Interviewer: The target is a bacterial S23 ribosomal protein: MAQIQSHRDLIVWQKSMDMVVQVYQLSTHFPSTEIYRLTAQITRSAASVPANIAEGHARGSGKDYAHFLAIAKGSLMETETFLMLAVRLNYLSENQAHPTLYLITEISKMLTTLRNRILQSKN

The starting antibody Fv, numbered sequentially along each chain, is: VH: EVQLVESGGGLVQPGGSLRLSCAASGFTIDDYTMHWVRQAPGKGLEWVASIWPFFDMTYYADSVKGRFTISADTSKNTAYLQMNSLRAEDTAVYYCARGPSYSRSYYGRFDYWGQGTLVTVSS VL: DIQMTQSPSSLSASVGDRVTITCRASQSIRNRLAWYQQKPGKAPKLLIYSASNLQSGVPSRFSGSRSGTDFTLTISSLQPEDFATYYCQQLDGSKSTFGQGTKVEIK

A model of the two together, with the target as the first chain:
């Protein structure tokens, strides 16, 4: 049995990629006047989440990994805020946004817990 | 060698409670998702609950939500299923199963199962 | 919730037969599907994961394939030890669902 370690094997990265896909799908409901405003901002912040997880994982030190996980968490909270804003602007209903907001909550818990574990350990 | 051993099954009256245990050896449950799957006599498999002990995240089938609680004690390397407000339709063999690791290749599957413990709910 | 419709519910076959079992998902689950074998009085045993990947130690006569939301387990040449009940399982998302099972019996 071969053991391969890359960011693609991490559940938190996989869920973050799923979240990005959902955000792109939801953003199709935004008015075209938002293409260079809210649409651009939410898709950028969403994509930054898995990107920073991958970068932190690739760096190899626990300090760097924890640093990039914190950056990923920040981008995740930015994405959440924009999604909630989209609901308040009536671009999305609460029901449309709920599955993605739930996934964001899961990812947020994973990032926080993983970062805390890294900072408590010797790595 | 990976092993899962369920215990705590038995006969209980409707409305009663039982706590099932799943003692794991050969791996650390903190690194894996853990699951309960049940099978009523002569029937198919039904997923019941899942826990990711490292993240303390839990998920339940609609049929048991609010009545059953999955938990883990990583110091004892044991997962639990607290079953309350039991009904006749909860009668089944309850299996504990190991899911994927968060720190290795995460591909959805239950690769190791216990031999099950019988729960009988009757008056 | 994602429903898994498994067919047939039972079949009779002879040693050496090619056996095909299908599962259909009610929505896309990508390749997030596993196949299990269960003999009477025993726990399920994993055969296939990610729709088509053979679990270590499982004979090569077992294979899995996907076409859209349709998934197939194939036993190329049925052996005496293959008479059992087979289940598919979807693992897309936070909840999981099993098919109803297919009992493979000796003819």
């Amino acid at each position: 049995m071969a053991q391969i370690q890359s960011h693609r094997d991490l559940i938190v990265w996989q869920k973050s990629m799923d979240m990005v896909v959902q955000v792109y799908q939801l953003s199709t409901h935004f008015p075209s006047t938002e293409i260079y405003r809210l649409t651009a901002q939410i898709t950028r912040s969403a994509a930054s989440v898995p990107a920073n997880i991958a970068e932190g994982h690739a760096r190899g030190s626990g300090k760097d990994y924890a640093h990039f996980l914190a950056i990923a968490k920040g981008s995740l909270m930015e994405t959440e805020t924009f999604l909630m804003l989209a609901v308040r602007l009536n671009y999305l209903s609460e029901n449309q946004a709920h599955p993605t907001l739930y996934l964001i909550t899961e990812i947020s818990k994973m990032l926080t817990t993983l970062r805390n574990r890294i900072l408590q350990s010797k790595n | 060698e990976v092993q899962l051993v369920e215990s705590g099954g038995g006969l209980v009256q409707p409305g009663g409670s039982l706590r099932l245990s799943c003692a794991a050896s050969g791996f650390t449950i903190d690194d894996y998702t853990m699951h309960w799957v049940r099978q009523a006599p002569g029937k198919g498999l039904e997923w019941v609950a899942s826990i990711w002990p490292f993240f303390d995240m839990t998920y339940y089938a609609d049929s048991v939500k609010g009545r059953f609680t999955i938990s883990a004690d990583t110091s004892k390397n044991t997962a639990y299923l607290q079953m309350n407000s039991l009904r006749a339709e909860d009668t089944a063999v309850y299996y504990c199963a190991r899911g994927p690791s968060y720190s290795r290749s995460y591909y959805g599957r239950f690769d190791y199962w216990g031999q099950g413990t019988l729960v009988t709910v009757s008056s | 919730d994602i429903q898994m419709t498994q067919s047939p519910s039972s079949l009779s076959a002879s040693v050496g037969d090619r056996v095909t079992i299908t599962c259909r998902a009610s929505q896309s689950i990508r390749n997030r599907l596993a196949w299990y074998q269960q003999k009477p009085g025993k726990a399920p045993k994993l055969l296939i994961y990610s729709a088509s990947n053979l679990q270590s130690g499982v004979p090569s006569r077992f294979s899995g394939s996907r076409s859209g939301t349709d998934f197939t387990l194939t036993i190329s040449s049925l052996q005496p030890e293959d008479f059992a009940t087979y289940y598919c399982q979807q693992l897309d998302g936070s909840k999981s669902t099993f098919g109803q099972g297919t009992k493979v019996e000796i003819k």

Designer: Every structure and outcome here is a computational prediction, not a laboratory measurement.

Interviewer: What does VH Tyr106→Asn do?

Designer: It is predicted to impair binding. In CDR-H3, the tyrosine lies against target Ile11 and makes hydrogen bonds involving backbone with Asp9 and Gln14. With asparagine there is no reliable docking, perhaps because the smaller residue cannot cover the same surface.

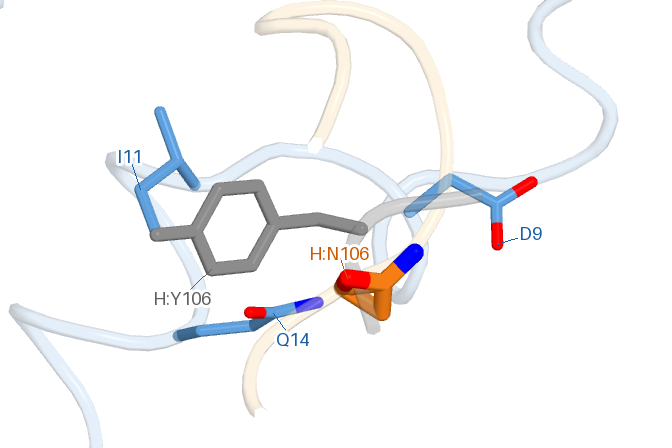
VH Tyr106→Asn with target Asp9, Ile11 and Gln14; in all close-ups the old side chain is gray, the new one orange and the target's residues blue. Each close-up shows one of several predicted models, with close polar atoms joined by dashes; the description keeps to bonds found in a majority of the models.

Interviewer: And VH Tyr59→Arg + VH Ser105→Thr?

Designer: That variant is expected to be a much weaker binder. Originally, Tyr59 in CDR-H2 rests against target Glu106 and hydrogen-bonds to it, while Ser105 in CDR-H3 does the same with target Asp9. The variant's placement is uncertain, and I cannot apportion the blame.

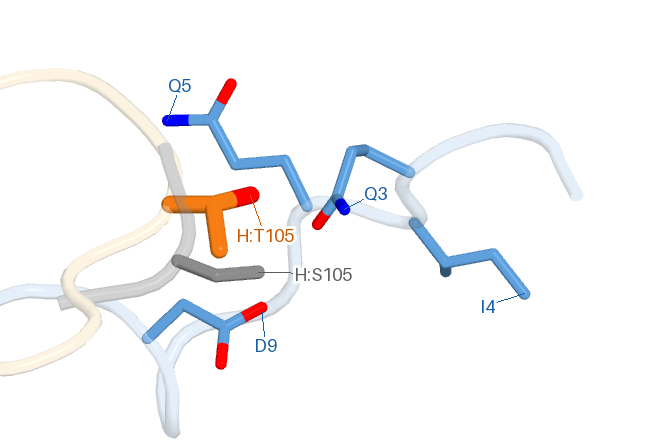
VH Ser105→Thr with target Gln3, Ile4, Gln5 and Asp9.

Interviewer: What about VH Tyr59→Leu alone?

Designer: It is predicted to be highly damaging, again without a trustworthy pose. Leucine has neither a flat ring nor a hydroxyl, which suggests that tyrosine's shape and hydrogen bond suit target Glu106.

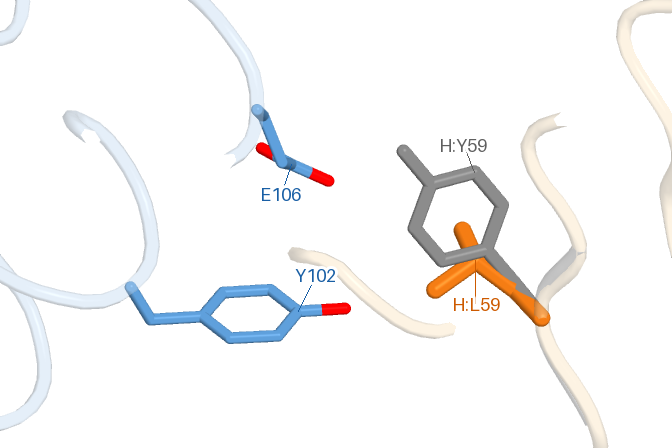
VH Tyr59→Leu, laid onto the earlier design's pose, with target Tyr102 and Glu106.

Interviewer: How does VH Tyr102→Trp fare?

Designer: It is predicted to improve binding greatly, and becomes the running best. This CDR-H3 tyrosine only grazes target Leu10 and Ile11. Tryptophan reaches target Leu114, and its backbone hydrogen-bonds to that of Ile11. The larger ring probably fills this hydrophobic patch better and settles the loop against it.

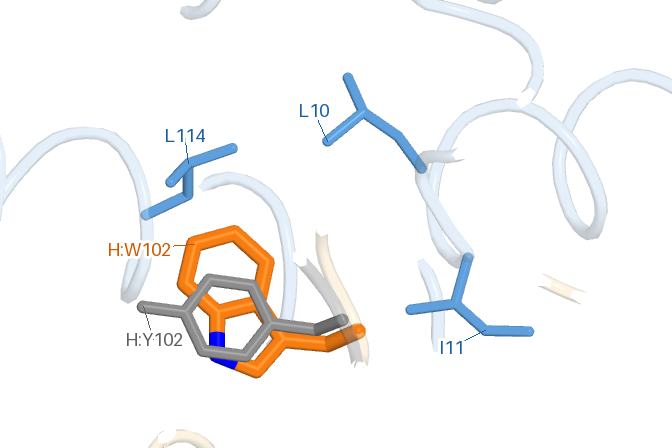
VH Tyr102→Trp with target Leu10, Ile11 and Leu114.

Interviewer: On that background, what about VH Tyr106→Arg?

Designer: This is predicted to be advantageous, and it carries forward. With VH Trp102 present, the tyrosine leans on target Gln14. Arginine instead lies along target Arg8 and Asp9, forming a salt bridge with Asp9, while VH Ser105 gains a backbone hydrogen bond to Gln14. These gains apparently outweigh the nearby positive charge of Arg8.

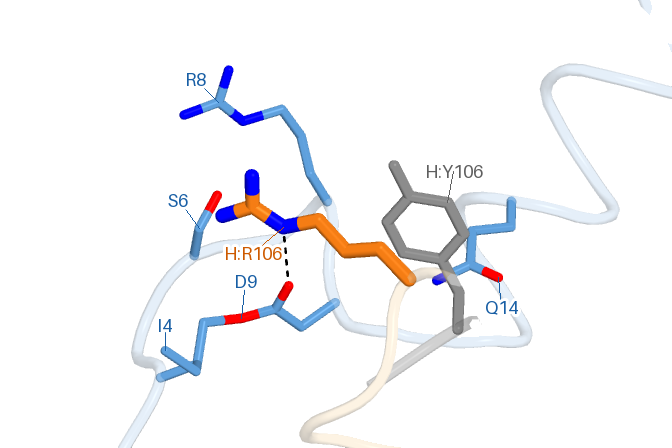
VH Tyr106→Arg with target Ile4, Ser6, Arg8, Asp9 and Gln14.

Interviewer: What comes of VH Ser103→Arg + VH Arg109→Lys?

Designer: The pair outperforms the running best in silico, so both substitutions stay. Both lie in CDR-H3. Position 103 merely brushes target Asp9 and Leu10 before and after, and position 109 has no stable target contact either way. The contacts do not explain the gain, and neither substitution can be credited alone.

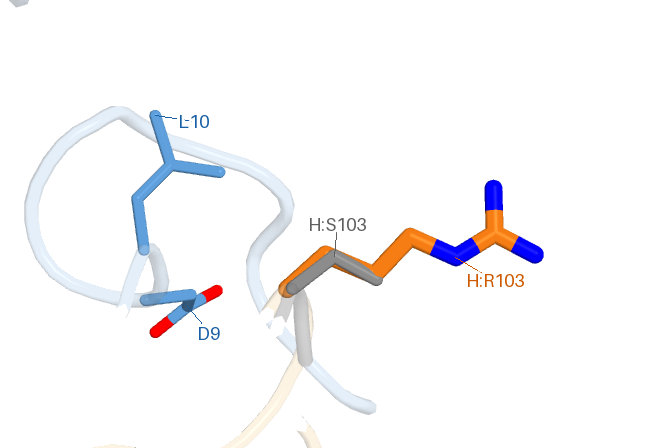
VH Ser103→Arg with target Asp9 and Leu10.

Interviewer: Back in CDR-H2, what does VH Met57→His do?

Designer: It is predicted to impair binding severely. Histidine touches the same target residues as methionine: Glu106, Lys109 and Met110. However, VH Trp52 loses its contact with Met110, and VL Ser94 its hydrogen bond to Glu106. A rigid, polar ring may disturb neighbours that flexible methionine accommodates.

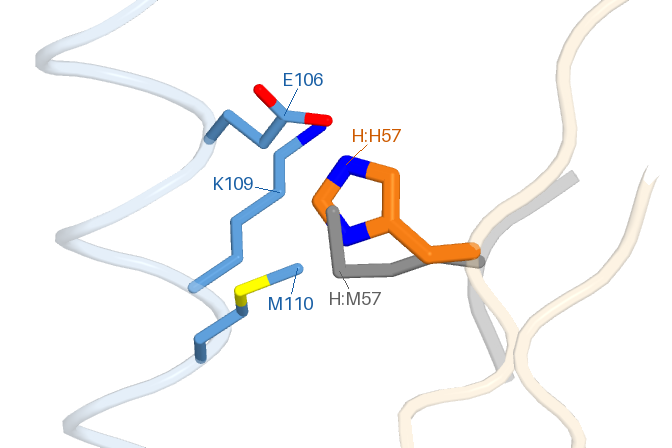
VH Met57→His with target Glu106, Lys109 and Met110.

Interviewer: And VH Arg104→Val + VH Arg106→Asn?

Designer: They underperform the running best in silico. Valine settles against target Gln3, which Arg104 only skims, and asparagine touches and hydrogen-bonds to target Gln14. But the salt bridge to target Asp9 disappears, as does the bond from VH Ser105 to Gln14. That looks like a poor trade, though the two effects are not separated.

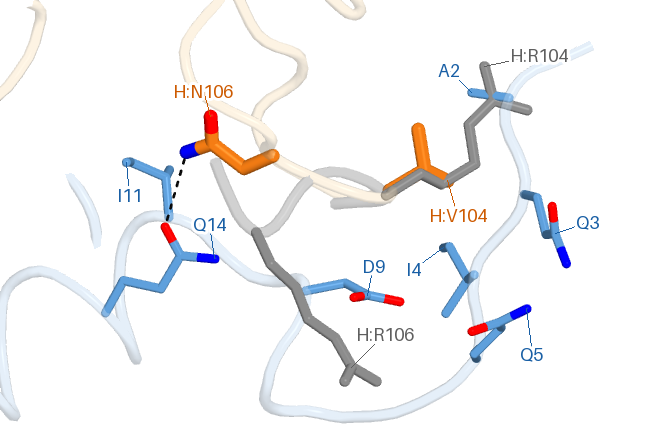
VH Arg104→Val + VH Arg106→Asn with target residues including Gln3, Asp9 and Gln14.

Interviewer: What happens with VH Ser105→Asp + VL Ser94→Arg?

Designer: The variant is expected to be a weaker binder. Aspartate preserves the backbone hydrogen bond to target Gln14. In CDR-L3, arginine gives up serine's hydrogen bond to target Glu106 and rests on the target's Tyr102, forming no salt bridge. The lost bond may matter, but so may the added negative charge in CDR-H3.

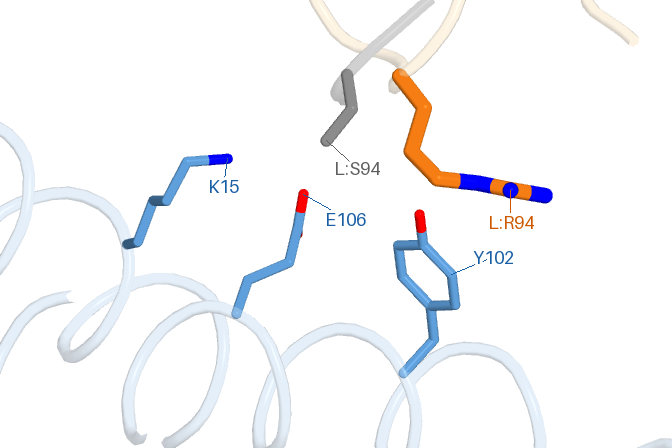
VL Ser94→Arg with target Lys15, Tyr102 and Glu106.

Interviewer: How about VH Arg103→Gln + VH Arg104→Glu?

Designer: Together they are predicted to be very damaging. Both arginines make only glancing contact, including with target Asp9, and Gln103 remains peripheral. Glu104 and VH Ser105 gain backbone hydrogen bonds to Asp9, but VH Trp102 loses its packing on target Leu10 and Ile11, and VH Trp52 on Met110. I infer that the loop shifts at the expense of hydrophobic contact. A more negative loop may also suit Asp9 less well.

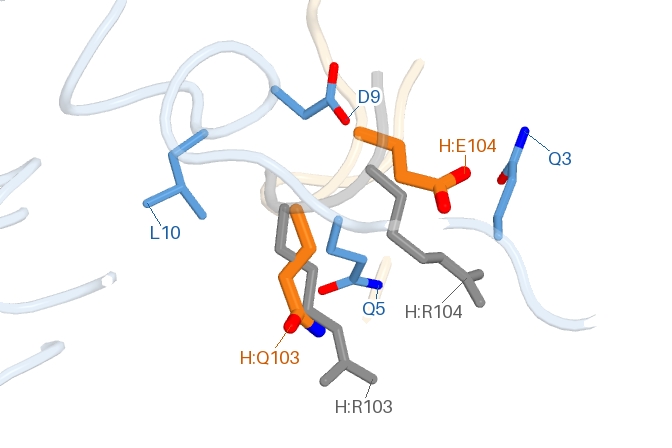
VH Arg103→Gln + VH Arg104→Glu with target Gln3, Gln5, Asp9 and Leu10.

Interviewer: What is the result of VH Phe54→Glu + VH Arg106→Met?

Designer: It underperforms badly in silico, with no dependable pose. Phe54 in CDR-H2 covers target Thr113, Leu114 and Arg117, with a backbone hydrogen bond to Arg117. Glutamate is a poor replacement for that nonpolar surface, and methionine cannot form a salt bridge with target Asp9. Either loss could contribute.

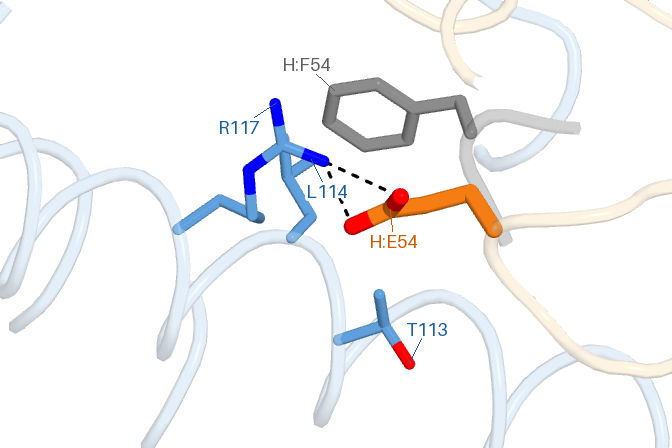
VH Phe54→Glu with target Thr113, Leu114 and Arg117.

Interviewer: And VH Ser101→Asn, in CDR-H3?

Designer: It is predicted to impair binding sharply. Serine scarcely meets target Asp9, and asparagine has no lasting contact. The losses appear elsewhere: VH Phe55 leaves target Ile11, and VH Trp102 leaves Leu10. A small residue here may help shape the loop.

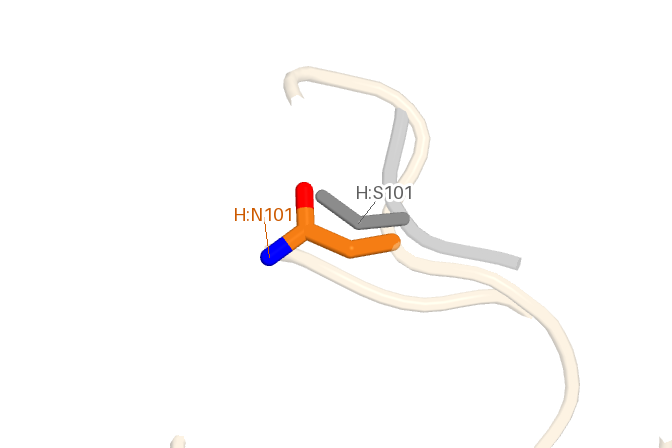
VH Ser101→Asn, with no target residue close enough to draw.

Interviewer: What does the reversion VH Trp102→Tyr do?

Designer: It is expected to give a far weaker binder. Tyrosine retains the backbone hydrogen bond with target Ile11 but loses the packing on Leu10, Ile11 and Leu114. That points to the larger ring as the source of tryptophan's advantage.

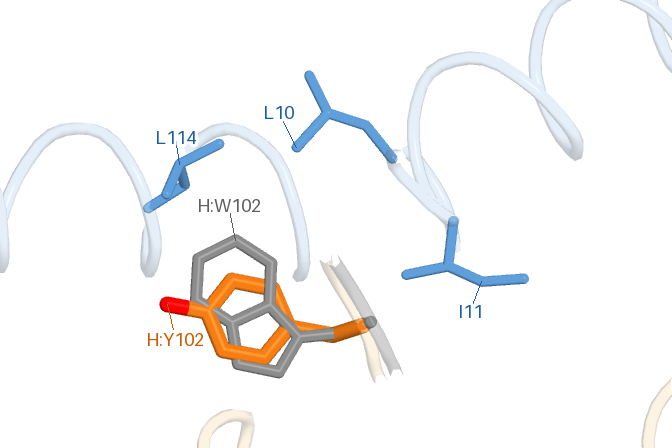
VH Trp102→Tyr with target Leu10, Ile11 and Leu114.

Interviewer: What about VH Phe55→Thr + VH Arg104→Lys?

Designer: The combination is predicted to be severely damaging, and its binding mode is unresolved. Phe55 in CDR-H2 spans target Ile11, Met110 and Thr113, which threonine is probably too small to do. Arg104 is peripheral and lysine keeps its charge, so I suspect the missing ring, without being able to isolate it.

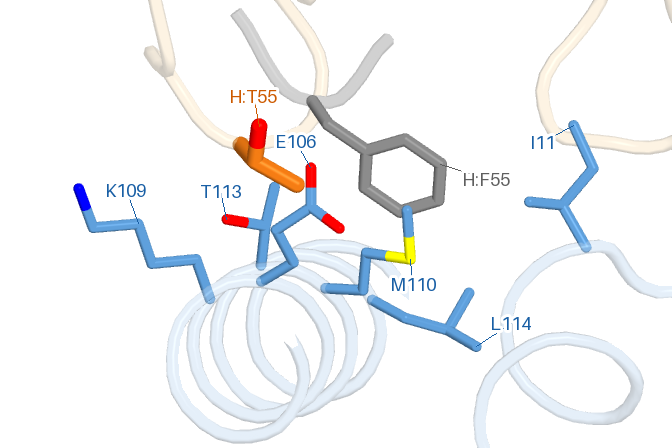
VH Phe55→Thr with target residues including Ile11, Met110 and Thr113.

Interviewer: And VH Asp56→Gly + VL Arg32→Ile?

Designer: They are predicted to be tolerated, with essentially no change, and the running best stays. Asp56 in CDR-H2 hardly reaches target Lys109, while Arg32 in CDR-L1 forms a salt bridge with target Asp18. Neither replacement holds a contact. The bridge may be dispensable because VL Arg30 also pairs with Asp18.

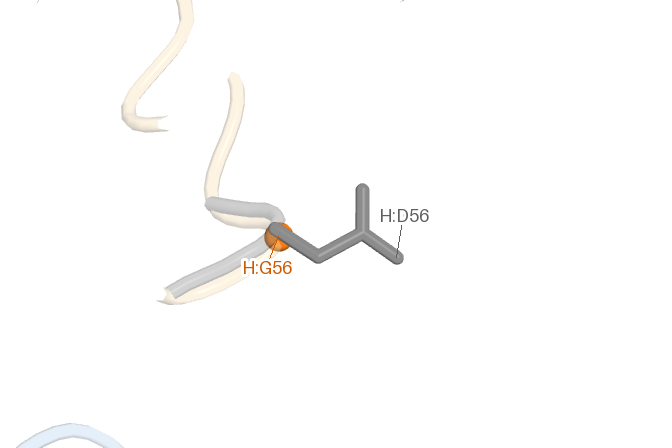
VH Asp56→Gly, with no target residue close enough to draw.

Interviewer: How does VH Ser101→Leu compare?

Designer: It underperforms by a wide margin in silico. Serine's faint contact with target Asp9 goes, and VH Arg106 no longer lies against target Arg8. Since polar asparagine and nonpolar leucine both fare poorly, size or loop geometry seems the likelier constraint.

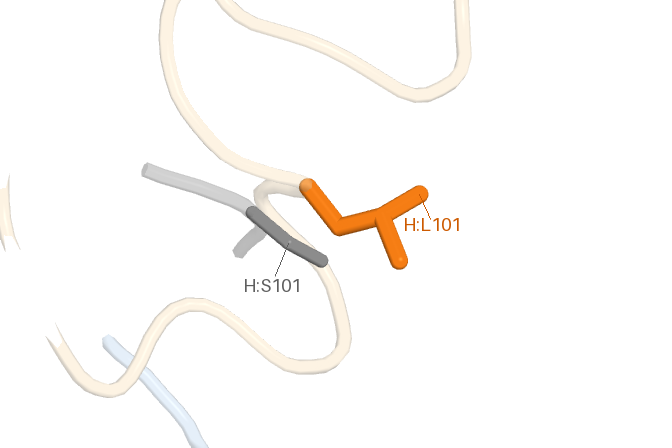
VH Ser101→Leu, with no target residue close enough to draw.

Interviewer: What about VH Trp102→Tyr + VL Arg30→Lys?

Designer: This pair is predicted to impair binding. Lysine in CDR-L1 maintains the salt bridge with target Asp18. Tyrosine keeps its backbone bond but again loses the packing on target Leu10, Ile11 and Leu114, and VL Ser94 loses its bond to Glu106. The drop is smaller than for the reversion alone, which the contacts do not explain.

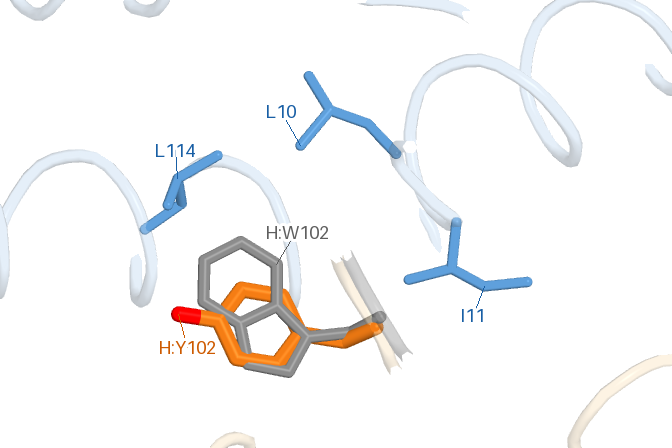
VH Trp102→Tyr with target Leu10, Ile11 and Leu114.

Interviewer: Which design is best overall?

Designer: The one carrying VH Tyr102→Trp + VH Ser103→Arg + VH Tyr106→Arg + VH Arg109→Lys. It is expected to be a much stronger binder than the start, with a confidently modelled interface.

Its sequence is: VH: EVQLVESGGGLVQPGGSLRLSCAASGFTIDDYTMHWVRQAPGKGLEWVASIWPFFDMTYYADSVKGRFTISADTSKNTAYLQMNSLRAEDTAVYYCARGPSWRRSRYGKFDYWGQGTLVTVSS VL: DIQMTQSPSSLSASVGDRVTITCRASQSIRNRLAWYQQKPGKAPKLLIYSASNLQSGVPSRFSGSRSGTDFTLTISSLQPEDFATYYCQQLDGSKSTFGQGTKVEIK

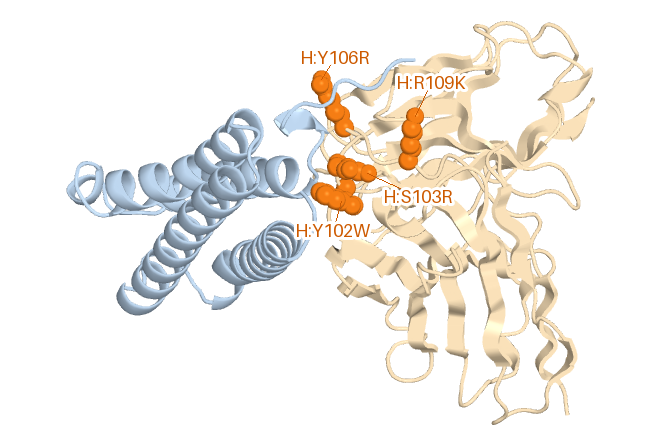
The whole final complex, with the target pale blue, the binder pale orange and side chains that differ from the start as orange spheres.

Interviewer: What does this target want from a binder?

Designer: The predictions favor large aromatic side chains over target Leu10, Ile11, Met110, Thr113 and Leu114. Tryptophan at VH 102 is the clearest case, joined by VH Trp52, Phe54 and Phe55. Alongside, they favor flexible VH Met57 and the ring and hydroxyl of VH Tyr59 at target Glu106.

Around that core, the favored design pairs VH Arg106 with target Asp9, VH Asp30 with Arg117, and VL Arg30 and Arg32 with Asp18, although Arg32 appears expendable. VH Ser105 and VL Ser94 add hydrogen bonds to target Gln14 and Glu106.

The predictions argue against enlarging VH Ser101, putting histidine at VH 57 or shrinking the core aromatics. They also disfavor making CDR-H3 more acidic, though that evidence, like the evidence for VH Phe54 and Phe55, comes only from paired substitutions. Above all, avoid trading hydrophobic packing for extra hydrogen bonds.